Researcher: The target is the bacterial virulence-associated protein A: MARKGMKIGMSPSHPGSFIKTEILDELGLSITKAGAILGVRRATFSDLVHEKTALSPEMALRLEKAFHLKMEMLLQMQAWYDSTKMRKQARKIKIEPFVPA

The starting design is a 93-residue minibinder: SKPGYREFLNQFYRFFFEINDLYENPEKVEELKKFIKRFYELVKKFTKDEEIIRKAKDVKKIKDVDESVAKLYKILKELYKNFKENFREERRQ

The predicted pose of the binder on its target:
């Protein structure tokens, strides 16, 4: 339940932009080098970093092993990003609650 | 020893998600009280800034749930800024 008018100043980031900002940029790693560290194709990692794809559980585990970020934290970030984005479109999906007999 | 950057990120975002859950579920008053104590310990772990630590300690004195949650978010944001500044200074040395 959203409270009236309060702005807290934090909103969900896509995991890809979080990784770019907090891992790649902060540690001076290129997409190519990070992809090699993660054992994935550059294109696959680039798509994540540029928010073209969602974070998968497998990629989250690779990030945990390589960079010591918690897999569960990264997946929660993806879920929160997705749900926040979908709630902005909630009015466009008109479904009545199921009423059991 | 000093907590590392990635340890901070993991704890910071875990606490960020927990604060959001408490914001969306204001009836969880006892969970909020328990969280405030853990939050204070987190703050002490990641900064020596006495003003930030004092703010975190004083959250338990706030009676209003909405005010408590808003204060927790504000302190977490200050902690993030303080930690990132210190991390960057240490890298220059």
């Amino acid at each position: 339940m959203a409270r009236k008018g309060m702005k807290i100043g934090m909103s969900p980031s896509h995991p890809g932009s979080f990784i770019k900002t907090e891992i790649l940029d902060e540690l001076g790693l290129s997409i190519t080098k990070a992809g090699a560290i993660l054992g994935v194709r550059r294109a696959t990692f680039s798509d994540l970093v540029h928010e073209k794809t969602a974070l998968s559980p497998e990629m989250a585990l690779r990030l945990e092993k390589a960079f010591h970020l918690k897999m569960e934290m990264l997946l929660q970030m993806q879920a929160w990003y997705d749900s926040t984005k979908m709630r902005k479109q909630a009015r466009k999906i008109k479904i009545e609650p199921f009423v059991p007999a | 020893s000093k907590p590392g950057y990635r340890e901070f990120l993991n704890q910071f975002y875990r606490f960020f998600f927990e604060i959001n859950d408490l914001y969306e579920n204001p009836e969880k008053v006892e969970e909020l009280k328990k969280f405030i104590k853990r939050f204070y310990e987190l703050v002490k772990k990641f900064t020596k800034d006495e003003e930030i630590i004092r703010k975190a300690k004083d959250v338990k004195k706030i009676k209003d749930v909405d005010e408590s949650v808003a204060k927790l978010y504000k302190i977490l944001k200050e902690l993030y800024k303080n930690f990132k500044e210190n991390f960057r200074e240490e890298r220059r040395q």

What does the site look like?

Modeller: Binder helix 1 lies along a hydrophobic patch formed by target Met10, Phe18, Leu69, Met73, Met77 and Trp80. Helix 4 pairs basic side chains with target Glu22 and Glu26, and its Asp66 with target Arg3. Every structure and effect on binding here is a computed prediction, not a measurement.

Researcher: Call the best design so far the template, with each swap made on that binder. What does Tyr73Trp do?

Modeller: It ranks about the same, so the template stays. On helix 4, tryptophan keeps tyrosine's contact with target Ile8 and adds Gly9. Elsewhere, packing is both gained and lost, and the larger ring brings no net benefit.

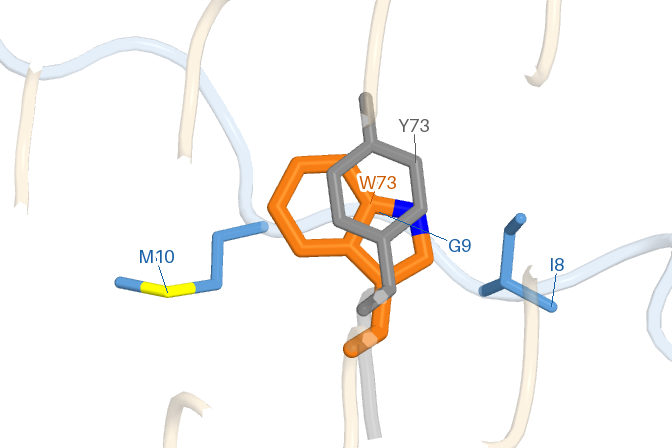
Tyr73Trp, with the old side chain gray, the new one orange, and target Ile8, Gly9 and Met10 blue. Only one of the repeated predictions is pictured each time, with dashes for its possible hydrogen bonds; the text counts only contacts that most of the models share.

Researcher: And Tyr73Leu?

Modeller: The predicted effect is neutral, and Tyr73 stays. Leucine also rests against target Ile8, which suggests this contact needs no aromatic ring.

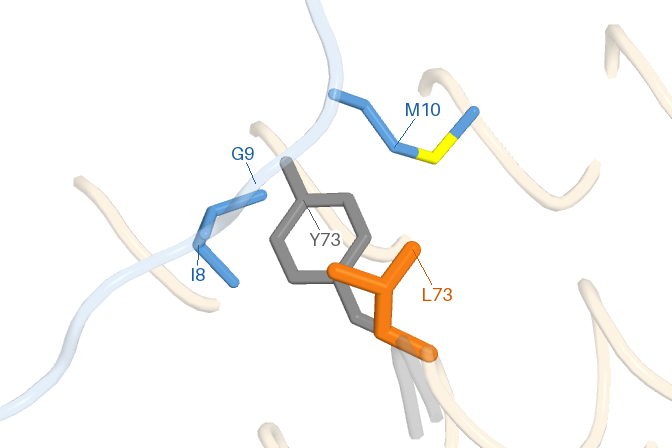
Tyr73Leu beside target Ile8, Gly9 and Met10.

Researcher: What about Asn10Tyr/Phe17Tyr, on helix 1?

Modeller: That design ranks lower. In the template, Asn10 hydrogen-bonds to the backbone of target His68 and Lys70, while Phe17 sits against target Met73, Gln76, Met77 and Trp80. The variant cannot be placed reliably. Losing the small amide or pushing a hydroxyl into a greasy patch could each be responsible.

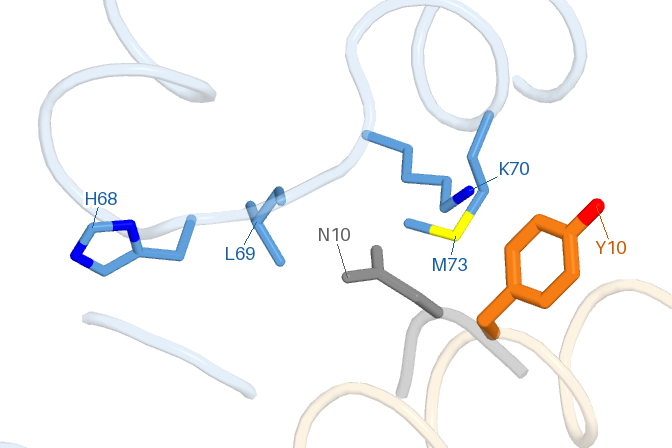
Asn10Tyr with target His68, Leu69, Lys70 and Met73.

Researcher: How does Tyr13Phe/Tyr23Trp fare?

Modeller: Predicted affinity is essentially unchanged, and neither helix 1 swap is kept. Phe13 meets target Phe18, Met73 and Met77 as tyrosine does, so the hydroxyl seems dispensable. Trp23 reaches target Met1, Met6 and Ile8, but gives up one hydrogen bond to Arg3.

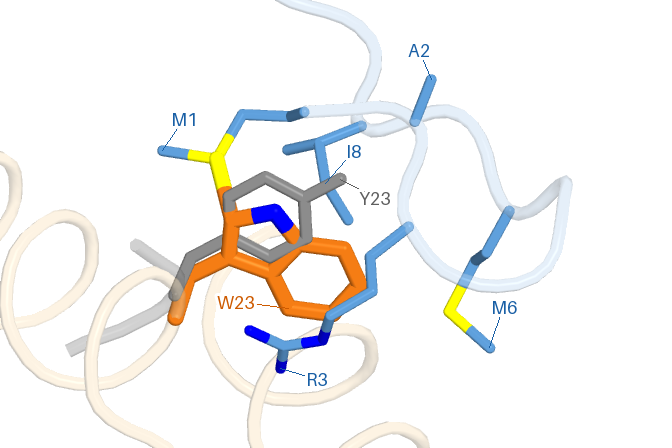
Tyr23Trp among target Met1, Arg3, Met6 and Ile8.

Researcher: What happens with Asp66Ser?

Modeller: It ranks level with the template, which stays. Serine drops the salt bridge to target Arg3 and finds no lasting contact, so that charge pair appears to contribute little.

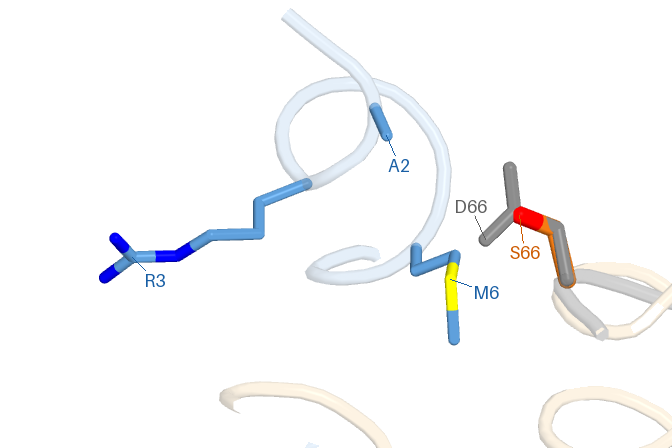
Asp66Ser near target Ala2, Arg3 and Met6.

Researcher: And Asp66Gln/Phe87Arg, both on helix 4?

Modeller: The predicted effect is again neutral, and the pair is set aside. Gln66 only grazes target Ala2 and Met6. Arg87 replaces ring packing on target Glu26 with a salt bridge, but binder Arg88 loses its own, perhaps just exchanging one partner for another.

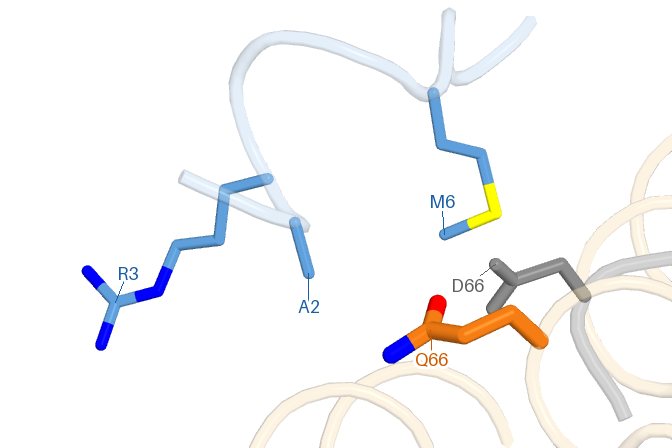
Asp66Gln near target Ala2, Arg3 and Met6.

Researcher: What does Tyr13Met give?

Modeller: Predicted affinity is higher, and this becomes the template. Methionine retains the contacts with target Phe18, Met73 and Met77 and also reaches Leu74. Since the design with phenylalanine here ranks no higher, a flexible chain fitting the hydrophobic pocket is a likelier explanation than removal of the hydroxyl.

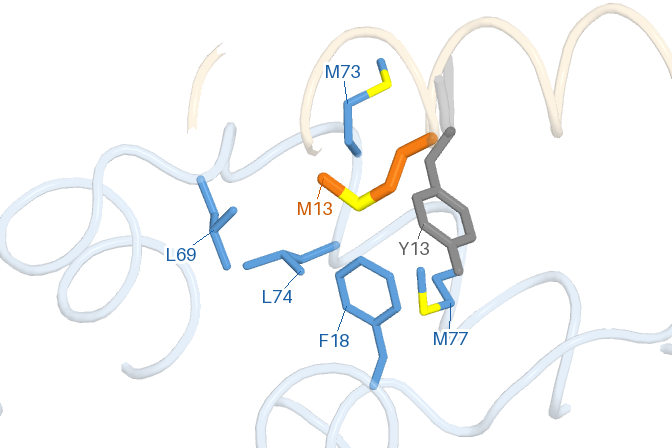
Tyr13Met among target Phe18, Leu69, Met73, Leu74 and Met77.

Researcher: How about Ile19Val/Arg91Glu?

Modeller: The predicted effect is negative. Ile19 on helix 1 brushes target Met10, and Arg91 on helix 4 brushes target Glu26 and Leu27; neither replacement holds a contact. Binder Lys84 also stops packing against Glu26. The new acid may repel that glutamate, though the shorter valine could matter too.

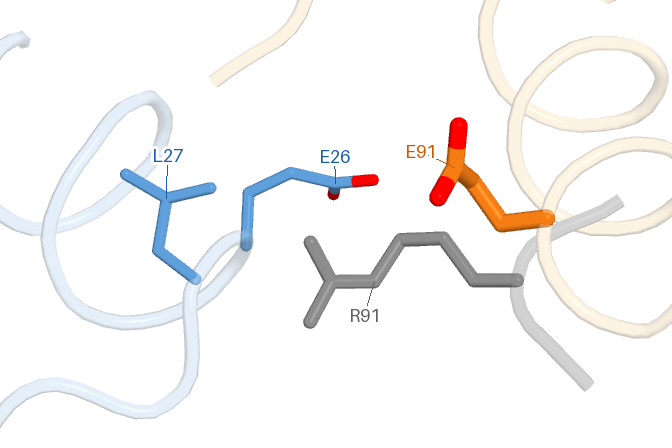
Arg91Glu beside target Glu26 and Leu27.

Researcher: And Val65Tyr?

Modeller: The ranking hardly moves, so the template stands. Neither side chain makes steady contact with the target from this helix 4 position.

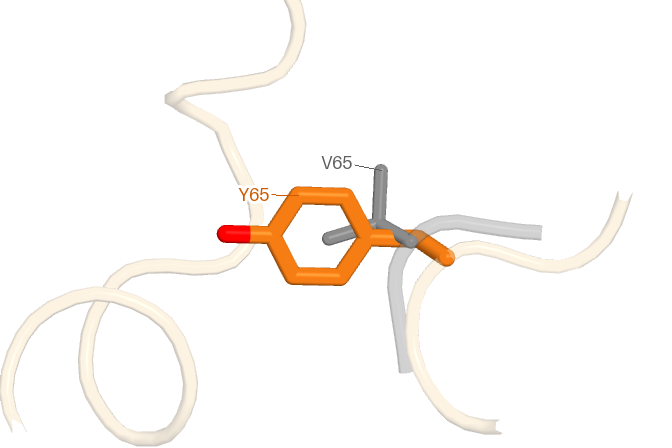
Val65Tyr, with no target residue close enough to draw.

Researcher: Does Ser68Ala change anything?

Modeller: Predicted affinity is about the same, and serine stays. This helix 4 residue has no stable target partner with or without its hydroxyl.

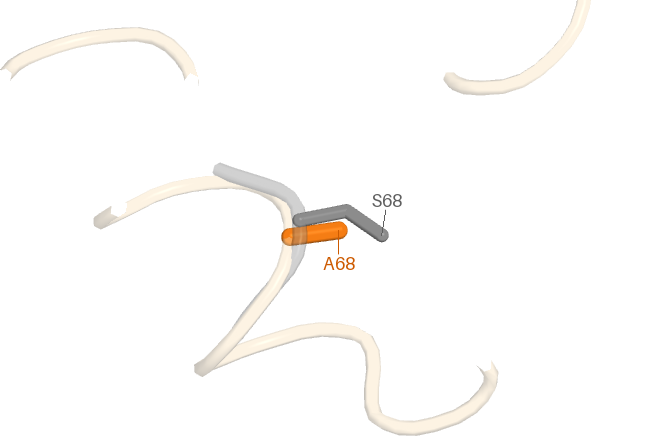
Ser68Ala, with no target residue within drawing range.

Researcher: What about Arg88Lys/Arg91Gly?

Modeller: It ranks lower. Arg88 lies against target Glu26 and forms a salt bridge, whereas lysine, despite its matching charge, scarcely reaches it. Gly91 loses arginine's light contact with target Glu26 and Leu27 and may loosen the helix. Either swap could carry the cost.

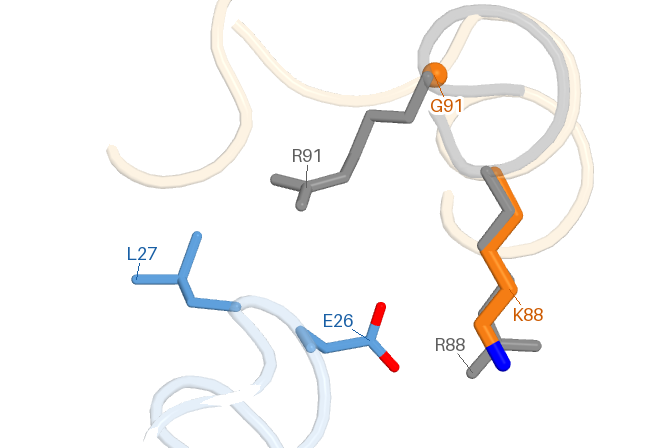
Arg88Lys/Arg91Gly with target Glu26 and Leu27.

Researcher: And Ile19Ser?

Modeller: Predicted affinity is lower. Serine loses isoleucine's glancing contact with target Met10. That seems too little to explain the result, so isoleucine may also support the binder's own packing.

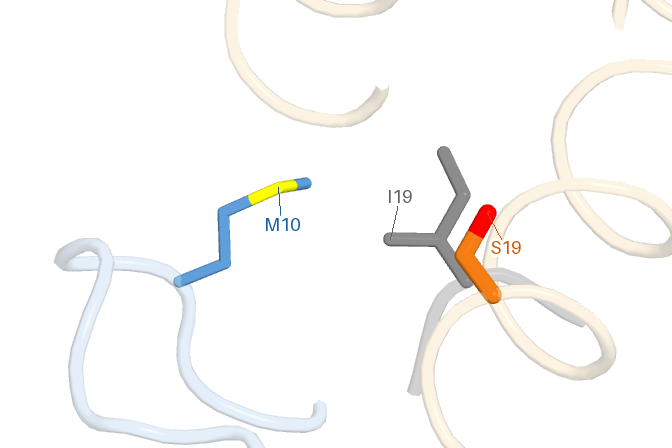
Ile19Ser next to target Met10.

Researcher: How does Phe17Glu/Asn20Tyr do?

Modeller: It ranks far lower. The template's Phe17 covers target Met73, Gln76, Met77 and Trp80, and Asn20, a turn along, meets target Met10 and Trp80. No dependable binding geometry emerges for the variant. Burying a charge in that patch is plausibly costly, but tyrosine's bulk may contribute.

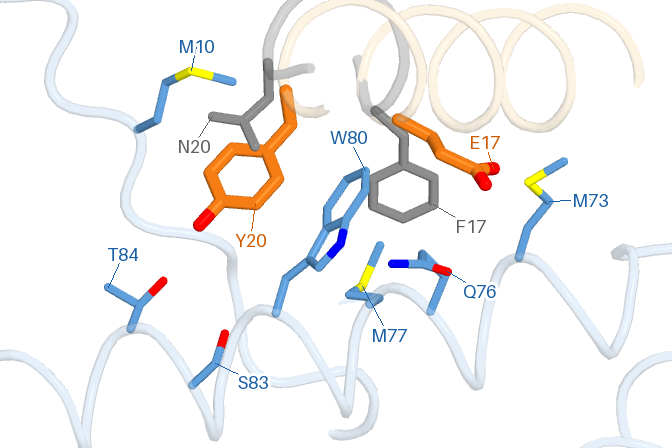
Phe17Glu/Asn20Tyr with target Met10, Met73, Gln76, Met77 and Trp80.

Researcher: What of Tyr5Phe/Ile19Val?

Modeller: The predicted effect is strongly negative. Tyr5, on helix 1, hydrogen-bonds to the side chain and backbone of target Glu22, and phenylalanine lacks the hydroxyl for that. However, the variant's placement is uncertain, and Ile19Val also appears in another lower-ranking design, so the blame cannot be assigned.

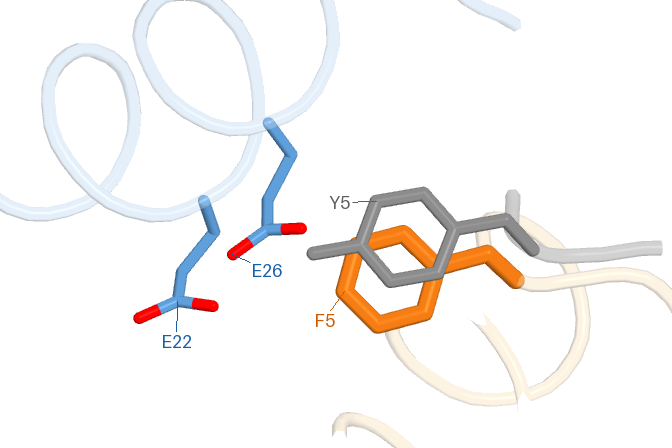
Tyr5Phe beside target Glu22 and Glu26.

Researcher: And Asn20Gln?

Modeller: It ranks alongside the template and is not kept. The longer amide still meets target Trp80 but leaves Met10, and binder Phe17 loses target Met73, apparently at little cost.

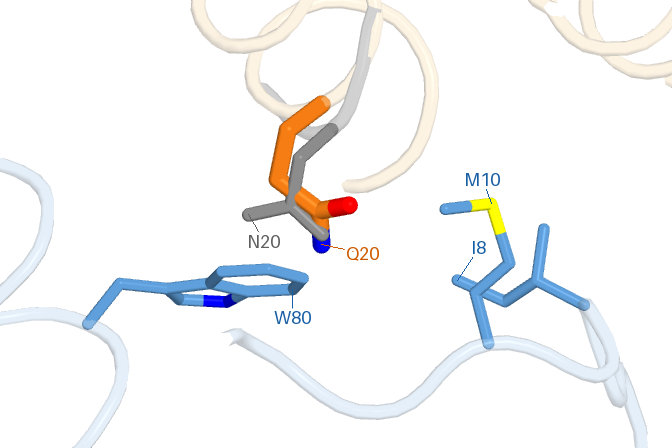
Asn20Gln with target Ile8, Met10 and Trp80.

Researcher: What does Ala70Val do?

Modeller: The predicted effect is neutral, so alanine stays. From helix 4, valine touches target Ile8 as well as Met6, while binder Tyr23 loses a hydrogen bond to the backbone of target Arg3. These changes may cancel.

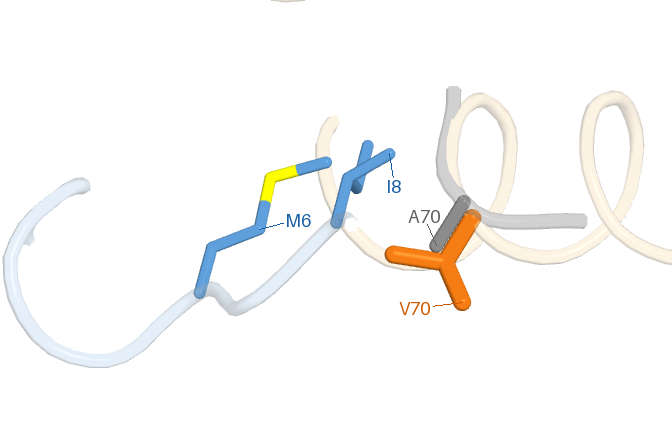
Ala70Val beside target Met6 and Ile8.

Researcher: How about Lys2Val/Phe16Lys, on helix 1?

Modeller: Predicted affinity is much higher, and both swaps enter the template. Position 2 has no steady target contact before or after. Lys16 keeps phenylalanine's contact with target Trp80 and adds Met10, while binder Leu9 gains packing against target Phe18. Lysine's carbon chain can lie along such residues with its charge exposed or near the tryptophan ring, but neither swap is seen alone, so neither can take the credit.

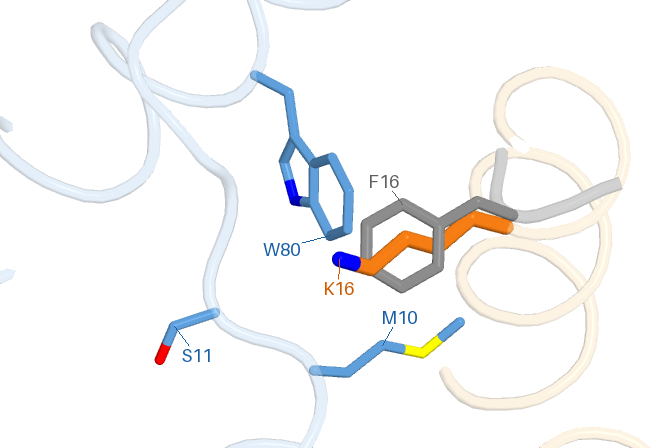
Phe16Lys with target Met10, Ser11 and Trp80.

Researcher: And Arg6Ile/Val65Tyr?

Modeller: This design ranks far higher and becomes the template. On helix 1, Arg6 lies against target Phe67 and His68, whereas isoleucine meets His68 and Leu69. Tyr65 just skims target Arg3, and binder Asp66 gains packing with target Met6. Val65Tyr alone is neutral on an earlier template, which points to Ile6, perhaps because a compact hydrophobe suits this target loop.

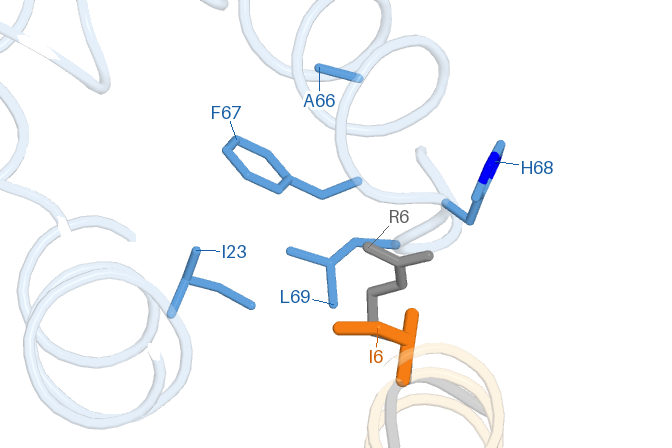
Arg6Ile among target Ile23, Phe67, His68 and Leu69.

Researcher: Which design is best overall?

Modeller: The one carrying Lys2Val/Arg6Ile/Tyr13Met/Phe16Lys/Val65Tyr, which ranks far higher than the start and has a confidently predicted interface: SVPGYIEFLNQFMRFKFEINDLYENPEKVEELKKFIKRFYELVKKFTKDEEIIRKAKDVKKIKDYDESVAKLYKILKELYKNFKENFREERRQ

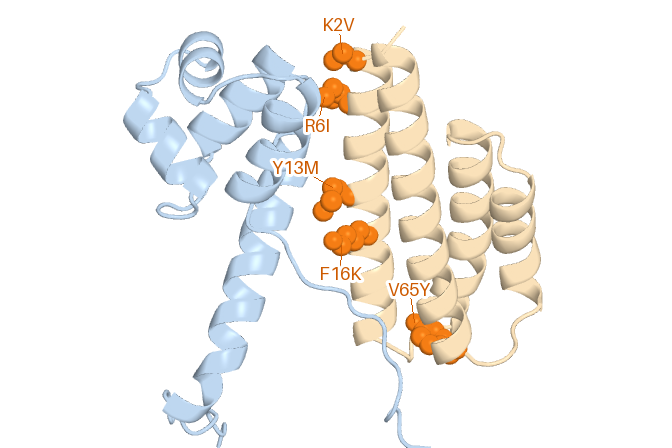
The final complex, with the target pale blue, the binder pale orange and side chains that differ from the start as orange spheres.

Researcher: So what does this target want from a binder?

Modeller: The predictions favor a helix 1 that fits the hydrophobic patch: flexible Met13 against target Phe18, Met73 and Met77, nonpolar Phe17 beside it, and Ile6 and Leu9 against target Leu69. They also favor Lys16 along target Met10 and Trp80, at least together with binder Val2.

Polar contacts frame that core. Binder Tyr5 offers a hydroxyl to target Glu22, and Asn10 an amide to the backbone of target His68 and Lys70. Binder Lys84 and Arg88 supply positive charge at target Glu26. Binder positions 66 and 73 are more forgiving, and extra contacts around target Ile8 bring no evident gain.

The predictions argue against serine in place of binder Ile19. From paired swaps only, they also caution against a charge or hydroxyl at 17, bulky rings at 10 or 20, removing the hydroxyl at 5, and replacing the arginines at 88 and 91 near the target's acidic edge.